# Reading a nanobody interface with a MerR family regulator

The target is a MerR family DNA-binding transcriptional regulator from Micrococcaceae.

Target sequence: MPCTAKHTMHIGELADRTGLSLRTIRHYGEIGLLPASTRTEGGFRVFSESDYSKVFGIRCLKFLGFDLETIAEMLDFVQNPDTSQLTRIQALVVEARISLDTMEQQLVEVNNFIAALERKSTDALPG

Starting nanobody, numbered sequentially along its chain: EVQLVESGGGLVQAGGSLRLSCVASGINFGLNLAAWYRQPPGNERDWVATIDGSSTYYADSVKGRFTVSRDNAKNTLYLQMNSLEPEDTATYYCWDDARNIWGQGTLVTVSS

Predicted starting complex, target first:
Amino acid sequence: MPCTAKHTMHIGELADRTGLSLRTIRHYGEIGLLPASTRTEGGFRVFSESDYSKVFGIRCLKFLGFDLETIAEMLDFVQNPDTSQLTRIQALVVEARISLDTMEQQLVEVNNFIAALERKSTDALPG
Amino acid sequence: EVQLVESGGGLVQAGGSLRLSCVASGINFGLNLAAWYRQPPGNERDWVATIDGSSTYYADSVKGRFTVSRDNAKNTLYLQMNSLEPEDTATYYCWDDARNIWGQGTLVTVSS
């Protein structure tokens, strides 16, 4: 029954799945990043798996340091590829890769530092 | 303690200007997403303006009249409001996305 199986969720489930606050999700709607949602007969907004994927993408790209305007541009390309944007999008992907590589290196350094703190605190334990 | 404190509200004549400030303590605004909202008397809180990195966004009702900005040396978010109209009368709130916190609000009253 593929046309009767609809994967929808309320804002609370979307927040839980994405790790964002309800206010952040509403804010994305207000600035136009989450346009066009459906409502139940009770008037509550419902979100699709496509909405979840978009919010997840926003969260990932925010983590990499992109502002919302640039994120919207990248997500628009994913939905509606346009060859006139290709050079711009390719440059943004390179930038995203560089950010990610930098963060991976920083995580190794942080992990090593935490390990050192753990050893020192264990050595200081009485008994 | 993490706090946002708004100031700069008051009574102003239609056509006038005000600058609102929001000072953060316990956190730094940095380049993070922050916004101004407002709550007109007897109404819901509405979005006004957003700053994220160097990008700014405005509700249609305030475009061209309001400017959001940030001074990281003072850890302060600003809202410059020009050409004020009676419909701009509201309590204005500062919001920080990273911690999902609000200030207590500052009242702006625009008289005709």
């Amino acid at each position: 029954m593929p046309c009767t199986a609809k994967h929808t969720m309320h804002i609370g489930e979307l927040a839980d799945r994405t790790g964002l606050s309800l206010r952040t999700i509403r804010h994305y709607g207000e600035i136009g990043l989450l346009p066009a949602s459906t409502r139940t007969e009770g008037g509550f907004r419902v979100f699709s798996e496509s909405d979840y994927s978009k919010v997840f993408g926003i969260r990932c790209l925010k983590f990499l340091g992109f502002d919302l305007e640039t994120i919207a541009e990248m997500l628009d390309f994913v939905q509606n590829p346009d060859t006139s944007q290709l050079t711009r999008i390719q440059a943004l992907v390179v930038e995203a890769r560089i950010s990610l590589d930098t963060m991976e290196q920083q995580l190794v350094e942080v992990n090593n530092f935490i390990a050192a703190l753990e050893r020192k605190s264990t050595d200081a334990l009485p008994g | 303690e993490v706090q946002l404190v708004e100031s700069g509200g008051g009574l102003v004549q239609a056509g006038g200007s005000l600058r609102l400030s929001c000072v953060a303590s316990g956190i730094n605004f940095g380049l993070n997403l922050a916004a101004w909202y407002r709550q007109p008397p007897g109404n819901e809180r509405d979005w006004v303006a957003t700053i994220d990195g160097s990008s700014t966004y405005y509700a249609d009702s305030v475009k061209g009249r309001f400017t959001v900005s940030r001074d990281n040396a003072k850890n302060t978010l600003y809202l410059q409001m020009n050409s004020l109209e009676p419909e701009d009368t509201a309590t204005y709130y500062c919001w920080d996305d990273a911690r999902n916190i609000w200030g207590q609000g500052t009242l702006v009253t625009v008289s005709s």

All structures and binding effects described here are computed rather than measured.

## Variant 1

What is the binding consequence of D97E with N100Q?

Prediction: Enhanced binding compared with the start.

Both mutations lengthen a CDR3 side chain by one carbon. E97 keeps the hydrogen bond to target T24 and now rests against it, while Q100 stays against target S21 and adds hydrogen bonds to S21 and T24. Longer reach probably suits these small hydroxyl groups, although framework Y37 loses touch with target E30. This variant becomes the running best.

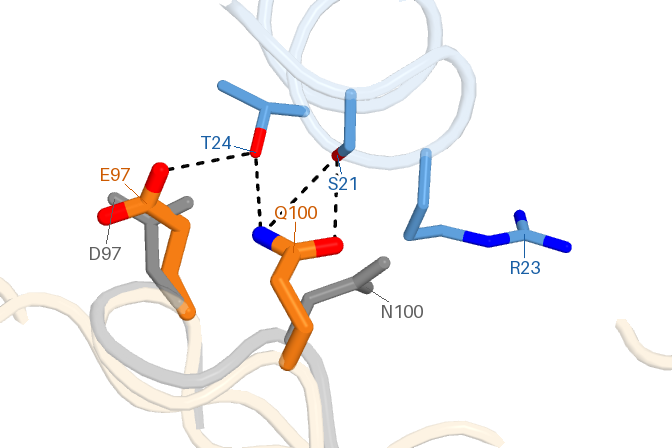
N100Q and D97E beside target S21, R23 and T24, with old side chains gray, new ones orange and target residues blue. These views use one predicted model apiece and draw its polar contacts as dashes; only those that persist from model to model count as bonds in the text.

## Variant 2

Tighter or looser binding after Y57P and E97D?

Prediction: Looser.

In CDR2, Y57 lies against target I31 and hydrogen-bonds to the backbone of target E69. Proline loses that bond and only grazes I31. D97 retains the contacts with target T24, so proline is the likelier cause. The running best stands.

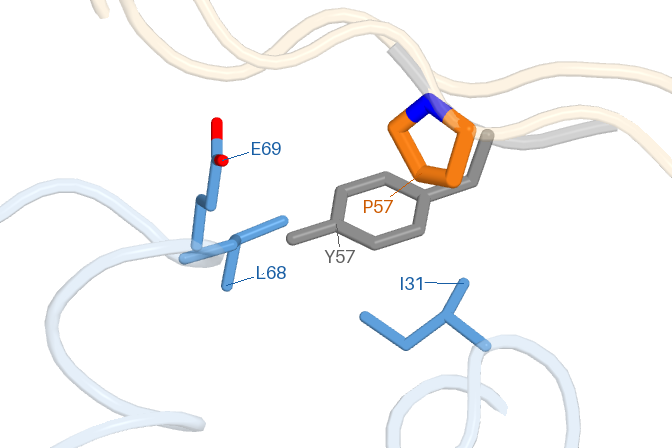
Y57P beside target I31, L68 and E69.

## Variant 3

For binding, is D52V with S55N an upgrade or a downgrade?

Prediction: A large downgrade.

In the running best, CDR2 residue D52 forms a salt bridge with target K62 and a hydrogen bond to the backbone of target L68, while S55 hydrogen-bonds to target D67. A valine side chain offers neither charge nor hydrogen bonding. That may explain the loss, but the variant cannot be placed reliably on the target, and it is dropped.

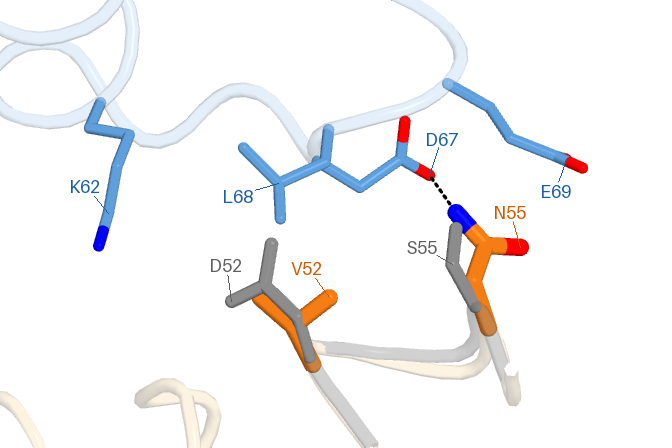
D52V and S55N near target K62, D67, L68 and E69.

## Variant 4

Is the effect of D52N and S54H on affinity positive, negative or null?

Prediction: Strongly negative.

N52 still touches target L68 but loses the backbone hydrogen bond and the salt bridge to target K62. Nearby in CDR2, S54 only brushes target D67, and H54 finds no lasting partner. Binder E97 picks up target Y28 and K62, apparently without making up for the missing aspartate. Neither mutation is kept.

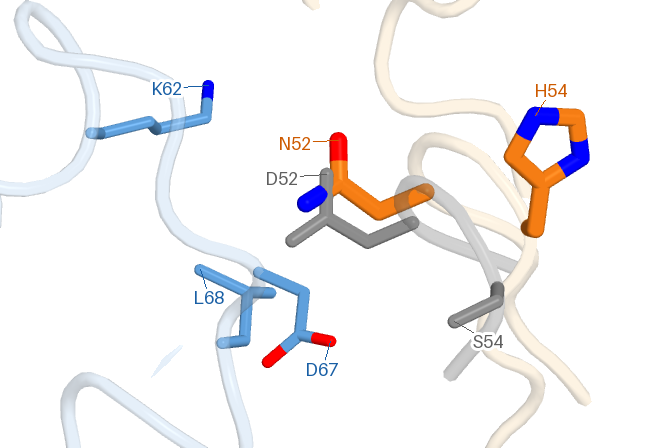
D52N and S54H near target K62, D67 and L68.

## Variant 5

Do D52E and W95D weaken or strengthen the binder's grip?

Prediction: They weaken it greatly.

At the base of CDR3, W95 lies against target R23 and H27, both good partners for a broad aromatic ring. Aspartate removes that surface, while D52E lengthens the side chain paired with target K62. No dependable arrangement emerges to tell the effects apart, and the running best is unchanged.

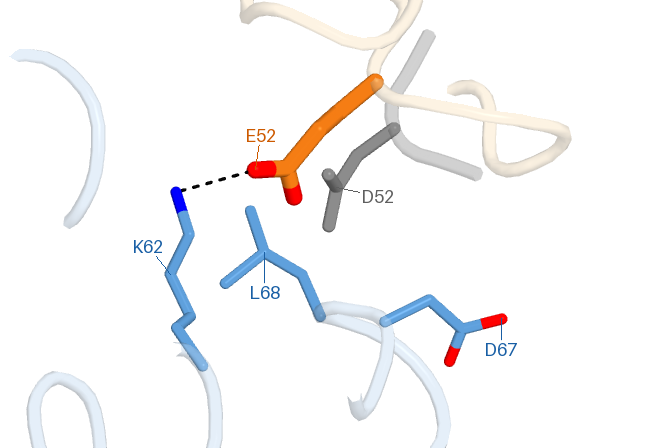
D52E near target K62, D67 and L68.

## Variant 6

Do S55A and Y57F give the target a stronger partner than the running best?

Prediction: Yes, a stronger partner.

Each mutation removes a CDR2 hydroxyl. A55 gives up the hydrogen bond to target D67 and nestles against D67 and E69. F57 gives up the bond to the target's E69 backbone, keeps I31 and adds packing against L68 and E69. Close fit seems to be worth more here than those polar bonds. Both mutations carry forward.

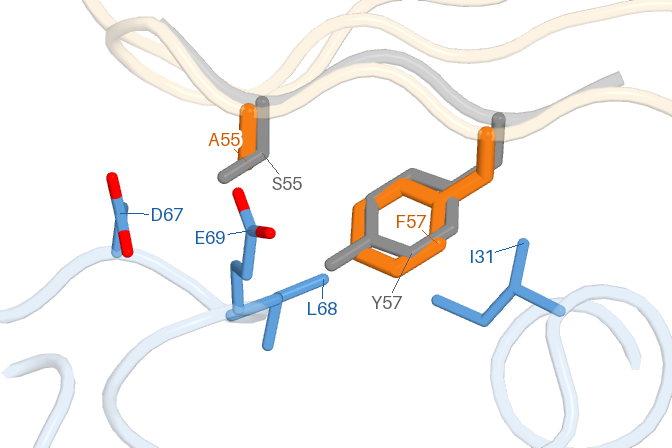
Y57F and S55A beside target I31, D67, L68 and E69.

## Variant 7

What do L31N and L33I mean for binding?

Prediction: Enhanced binding.

Both sit in CDR1. Binder position 31 has no persistent target contact before or after. At 33, the differently branched isoleucine keeps target L68 and trades H27 for K62. Framework Y37 and W47 also leave target H27, while Y37 regains target R23 and its hydrogen bond to E30. The contacts point toward L33I, though its effect is not isolated. The pair joins the running best.

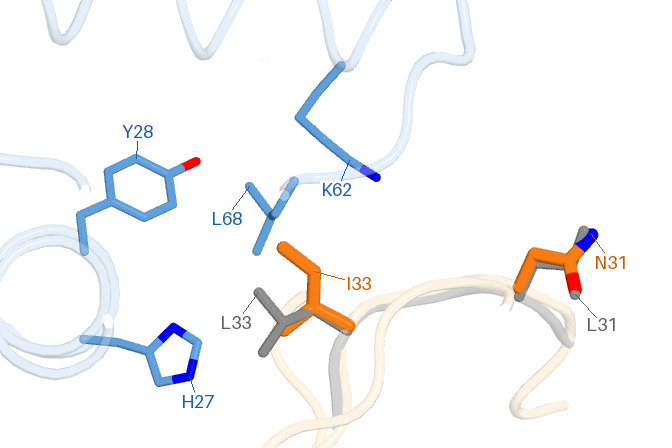
L33I and L31N with target H27, Y28, K62 and L68.

## Variant 8

Is binding tighter or looser with T50I and D52S?

Prediction: Much looser.

T50 in CDR2 touches and hydrogen-bonds to target H27. Isoleucine lacks its hydroxyl, and serine at 52 lacks the charge that pairs with target K62. Losing both may be too much, though the modelled placement is too uncertain to show new contacts. The variant is set aside.

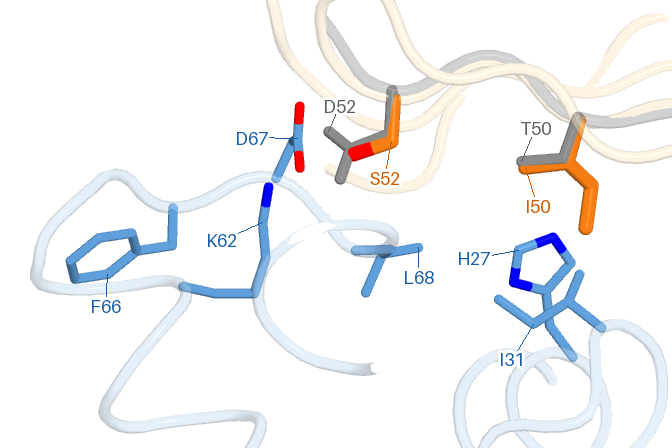
D52S and T50I, laid onto the earlier design's pose, near target H27, K62, D67 and L68.

## Variant 9

Is F57Y with Q100N an upgrade or a downgrade?

Prediction: A downgrade.

Both mutations restore starting residues. Y57 recovers its bond to the backbone of target E69 but stops packing against L68 and E69. N100 still touches target S21 but loses the hydrogen bonds to S21 and T24. This agrees with the earlier gains, and F57 and Q100 stay.

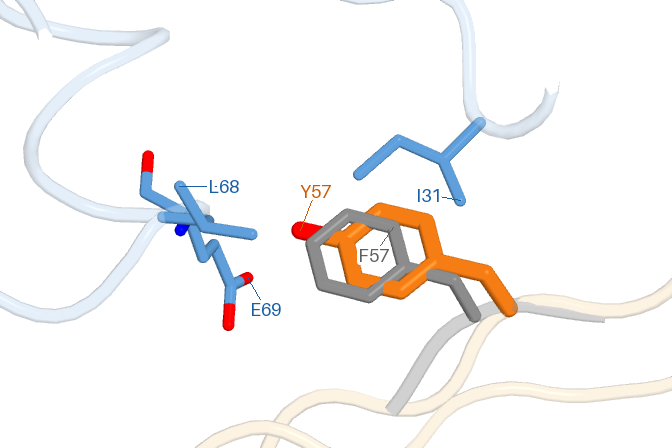
F57Y beside target I31, L68 and E69.

## Variant 10

Do D52E and A55K have a positive, negative or null effect on affinity?

Prediction: Strongly negative.

E52 keeps the aspartate's contacts, and K55 leaves target D67 but adds a salt bridge to E69. Their neighbours, however, lose packing: binder I33 with target K62, and binder F57 with target L68 and E69. The longer side chains plausibly disturb a snug patch by more than a salt bridge repays. The running best holds.

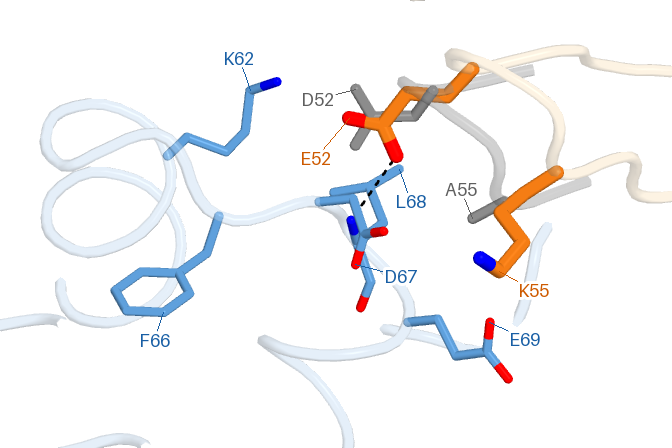
D52E and A55K near target K62, D67, L68 and E69.

## Variant 11

Is the grip strengthened or weakened by D52N and A55M?

Prediction: Greatly weakened.

Asparagine removes the charge facing target K62, and methionine puts a long side chain where alanine fits against target D67 and E69. Either could hurt, but there is no trustworthy model of the complex to check. Both are discarded.

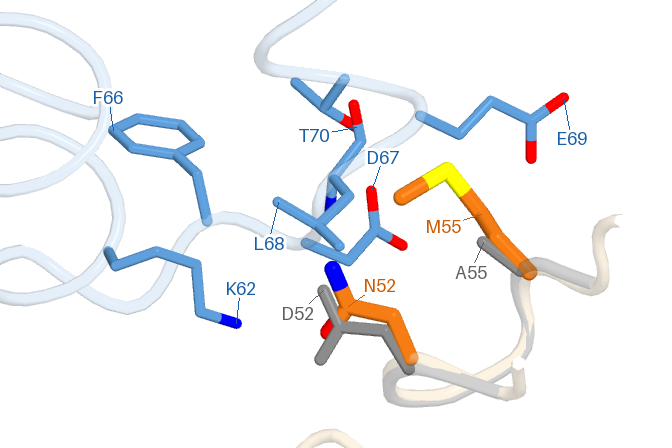
D52N and A55M, laid onto the earlier design's pose, near target K62, D67, L68 and E69.

## Variant 12

Does the target gain a stronger partner through D52V and Q100F?

Prediction: No, a far weaker one.

Hydrophobic side chains replace both the acid paired with target K62 and the amide bonded to target S21 and T24. Those polar interactions are presumably lost, though the variant settles into no convincing position. The running best remains.

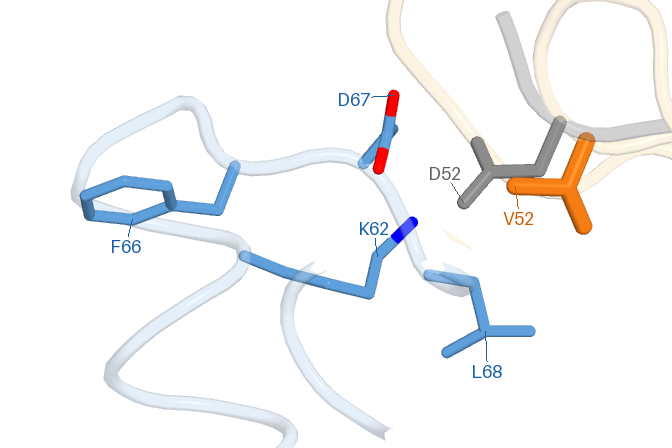
D52V near target K62, F66, D67 and L68.

## Variant 13

How does binding respond to I33P and A35S?

Prediction: Sharply reduced binding.

In CDR1, I33 sits against target K62 and L68, while A35 scarcely reaches target H27. Proline may distort the backbone, and serine adds polarity close to the nanobody's core. With no reliable complex, both explanations are conjecture. Neither mutation carries forward.

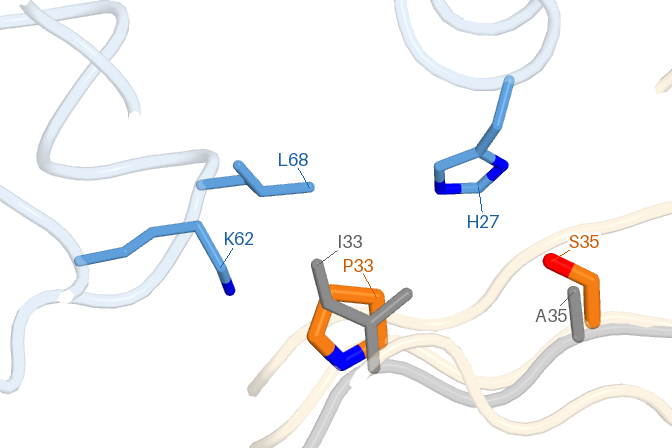
I33P and A35S near target H27, K62 and L68.

## Variant 14

Tighter or looser after F57W and Q100Y?

Prediction: Much looser.

W57 touches the same target residues as phenylalanine: I31, L68 and E69. Y100 stays against target S21 but loses the hydrogen bonds to S21 and T24. That is the visible cost, although the contacts may not explain so large a drop, and tryptophan's bulk could also matter. The variant is dropped.

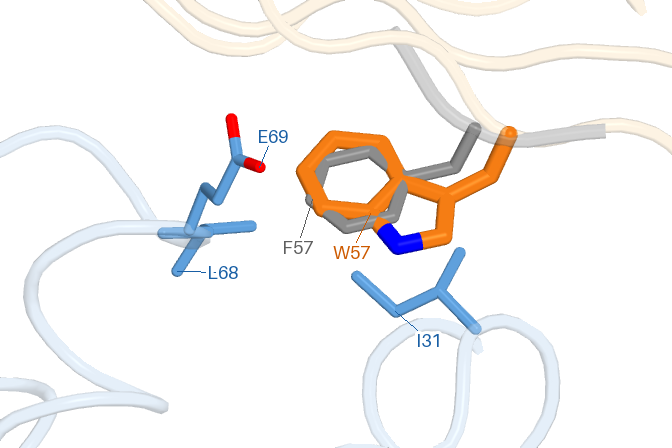
F57W beside target I31, L68 and E69.

## Variant 15

Do D52S and S54K amount to an upgrade or a downgrade?

Prediction: A downgrade.

S52 preserves the packing and backbone hydrogen bond with target L68 but loses D67 and the K62 salt bridge. K54, like serine, only skims target D67. Binder E97 now pairs with K62, and binder Y37 returns to target H27. Together with the preserved bond, this may cushion the loss, but the running best stays ahead.

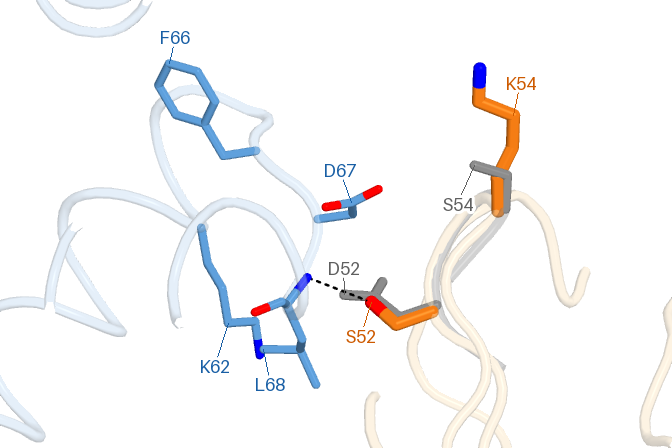
D52S and S54K near target K62, F66, D67 and L68.

## Variant 16

Positive, negative or null: what do T50A and A55R do to affinity?

Prediction: Strongly negative.

Alanine cannot make threonine's hydrogen bond to target H27. Arginine complements the charge of target D67 and E69 but is probably too large for the space A55 occupies. The variant's placement is unresolved, so blame cannot be divided. Neither mutation is kept.

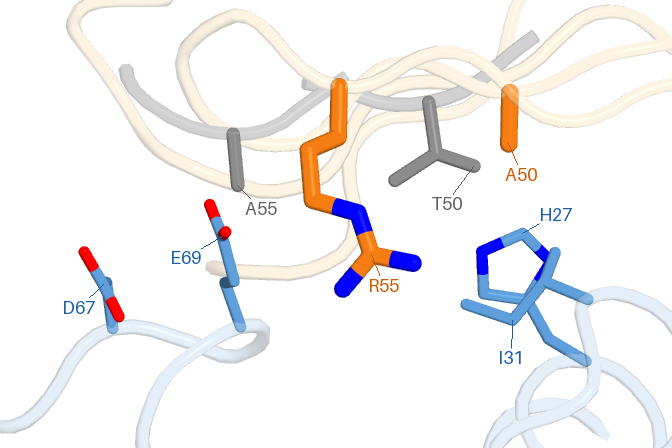
T50A and A55R near target H27, I31, D67 and E69.

## Variant 17

Does D52E with F57D weaken or strengthen the grip?

Prediction: It weakens it greatly.

Aspartate at 57 removes the ring covering target I31 and L68 and would bring a negative charge near target E69. Glutamate again lengthens the partner of target K62. Lost packing and repulsion are reasonable guesses, as no credible complex is found. The running best stands.

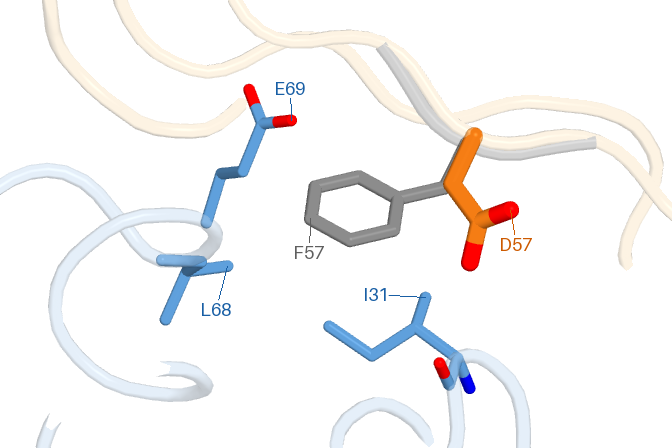
F57D, laid onto the earlier design's pose, beside target I31, L68 and E69.

## Variant 18

Do A55E and W95H make a stronger partner than the running best?

Prediction: No, a far weaker one.

Glutamate would crowd an acid against target D67 and E69, and histidine offers target R23 and H27 a smaller ring than tryptophan does. Both may contribute, but the new contacts cannot be modelled with confidence. The variant is set aside.

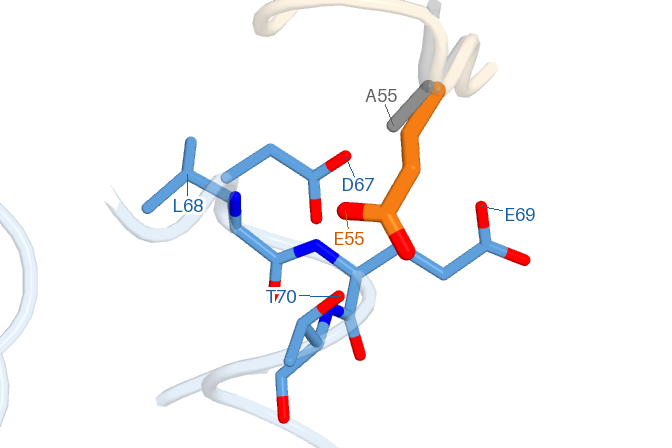
A55E, laid onto the earlier design's pose, near target D67, L68, E69 and T70.

## What the target wants from a binder

The overall best is variant 7, carrying L31N, L33I, S55A, Y57F, D97E and N100Q. It is predicted to bind far better than the start, with moderate confidence in its modelled interface.

Final sequence: EVQLVESGGGLVQAGGSLRLSCVASGINFGNNIAAWYRQPPGNERDWVATIDGSATFYADSVKGRFTVSRDNAKNTLYLQMNSLEPEDTATYYCWDEARQIWGQGTLVTVSS

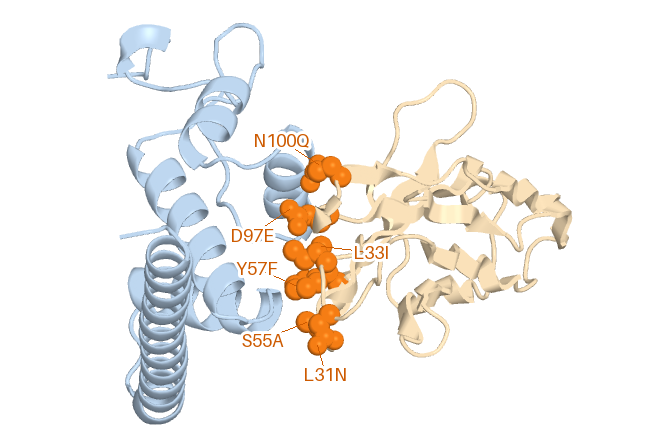
The final complex, with the target pale blue, the binder pale orange and side chains that differ from the start as orange spheres.

Because every variant pairs two mutations, preferences at single positions are inferences. In CDR2, the predictions favor aspartate at 52, linking target K62 with the L68 backbone; every variant that replaces it fares worse. Around it they favor threonine at 50 for target H27, a small alanine at 55 against target D67 and E69, and phenylalanine at 57 over target I31 and L68. Isoleucine at 33 in CDR1 completes this patch.

In CDR3, they favor tryptophan at 95 against target R23 and H27, and glutamine at 100 reaching target S21 and T24, with weaker evidence for glutamate over aspartate at 97. Framework Y37, W47 and W102 together cover target R23, E30 and I31, though no variant tests them.

The predictions argue against proline at 33 or 57, long or charged side chains at 55, an aromatic ring at 100, and shrinking or removing the rings at 57 and 95. They favor close fit and polar groups of suitable length over added bulk or charge.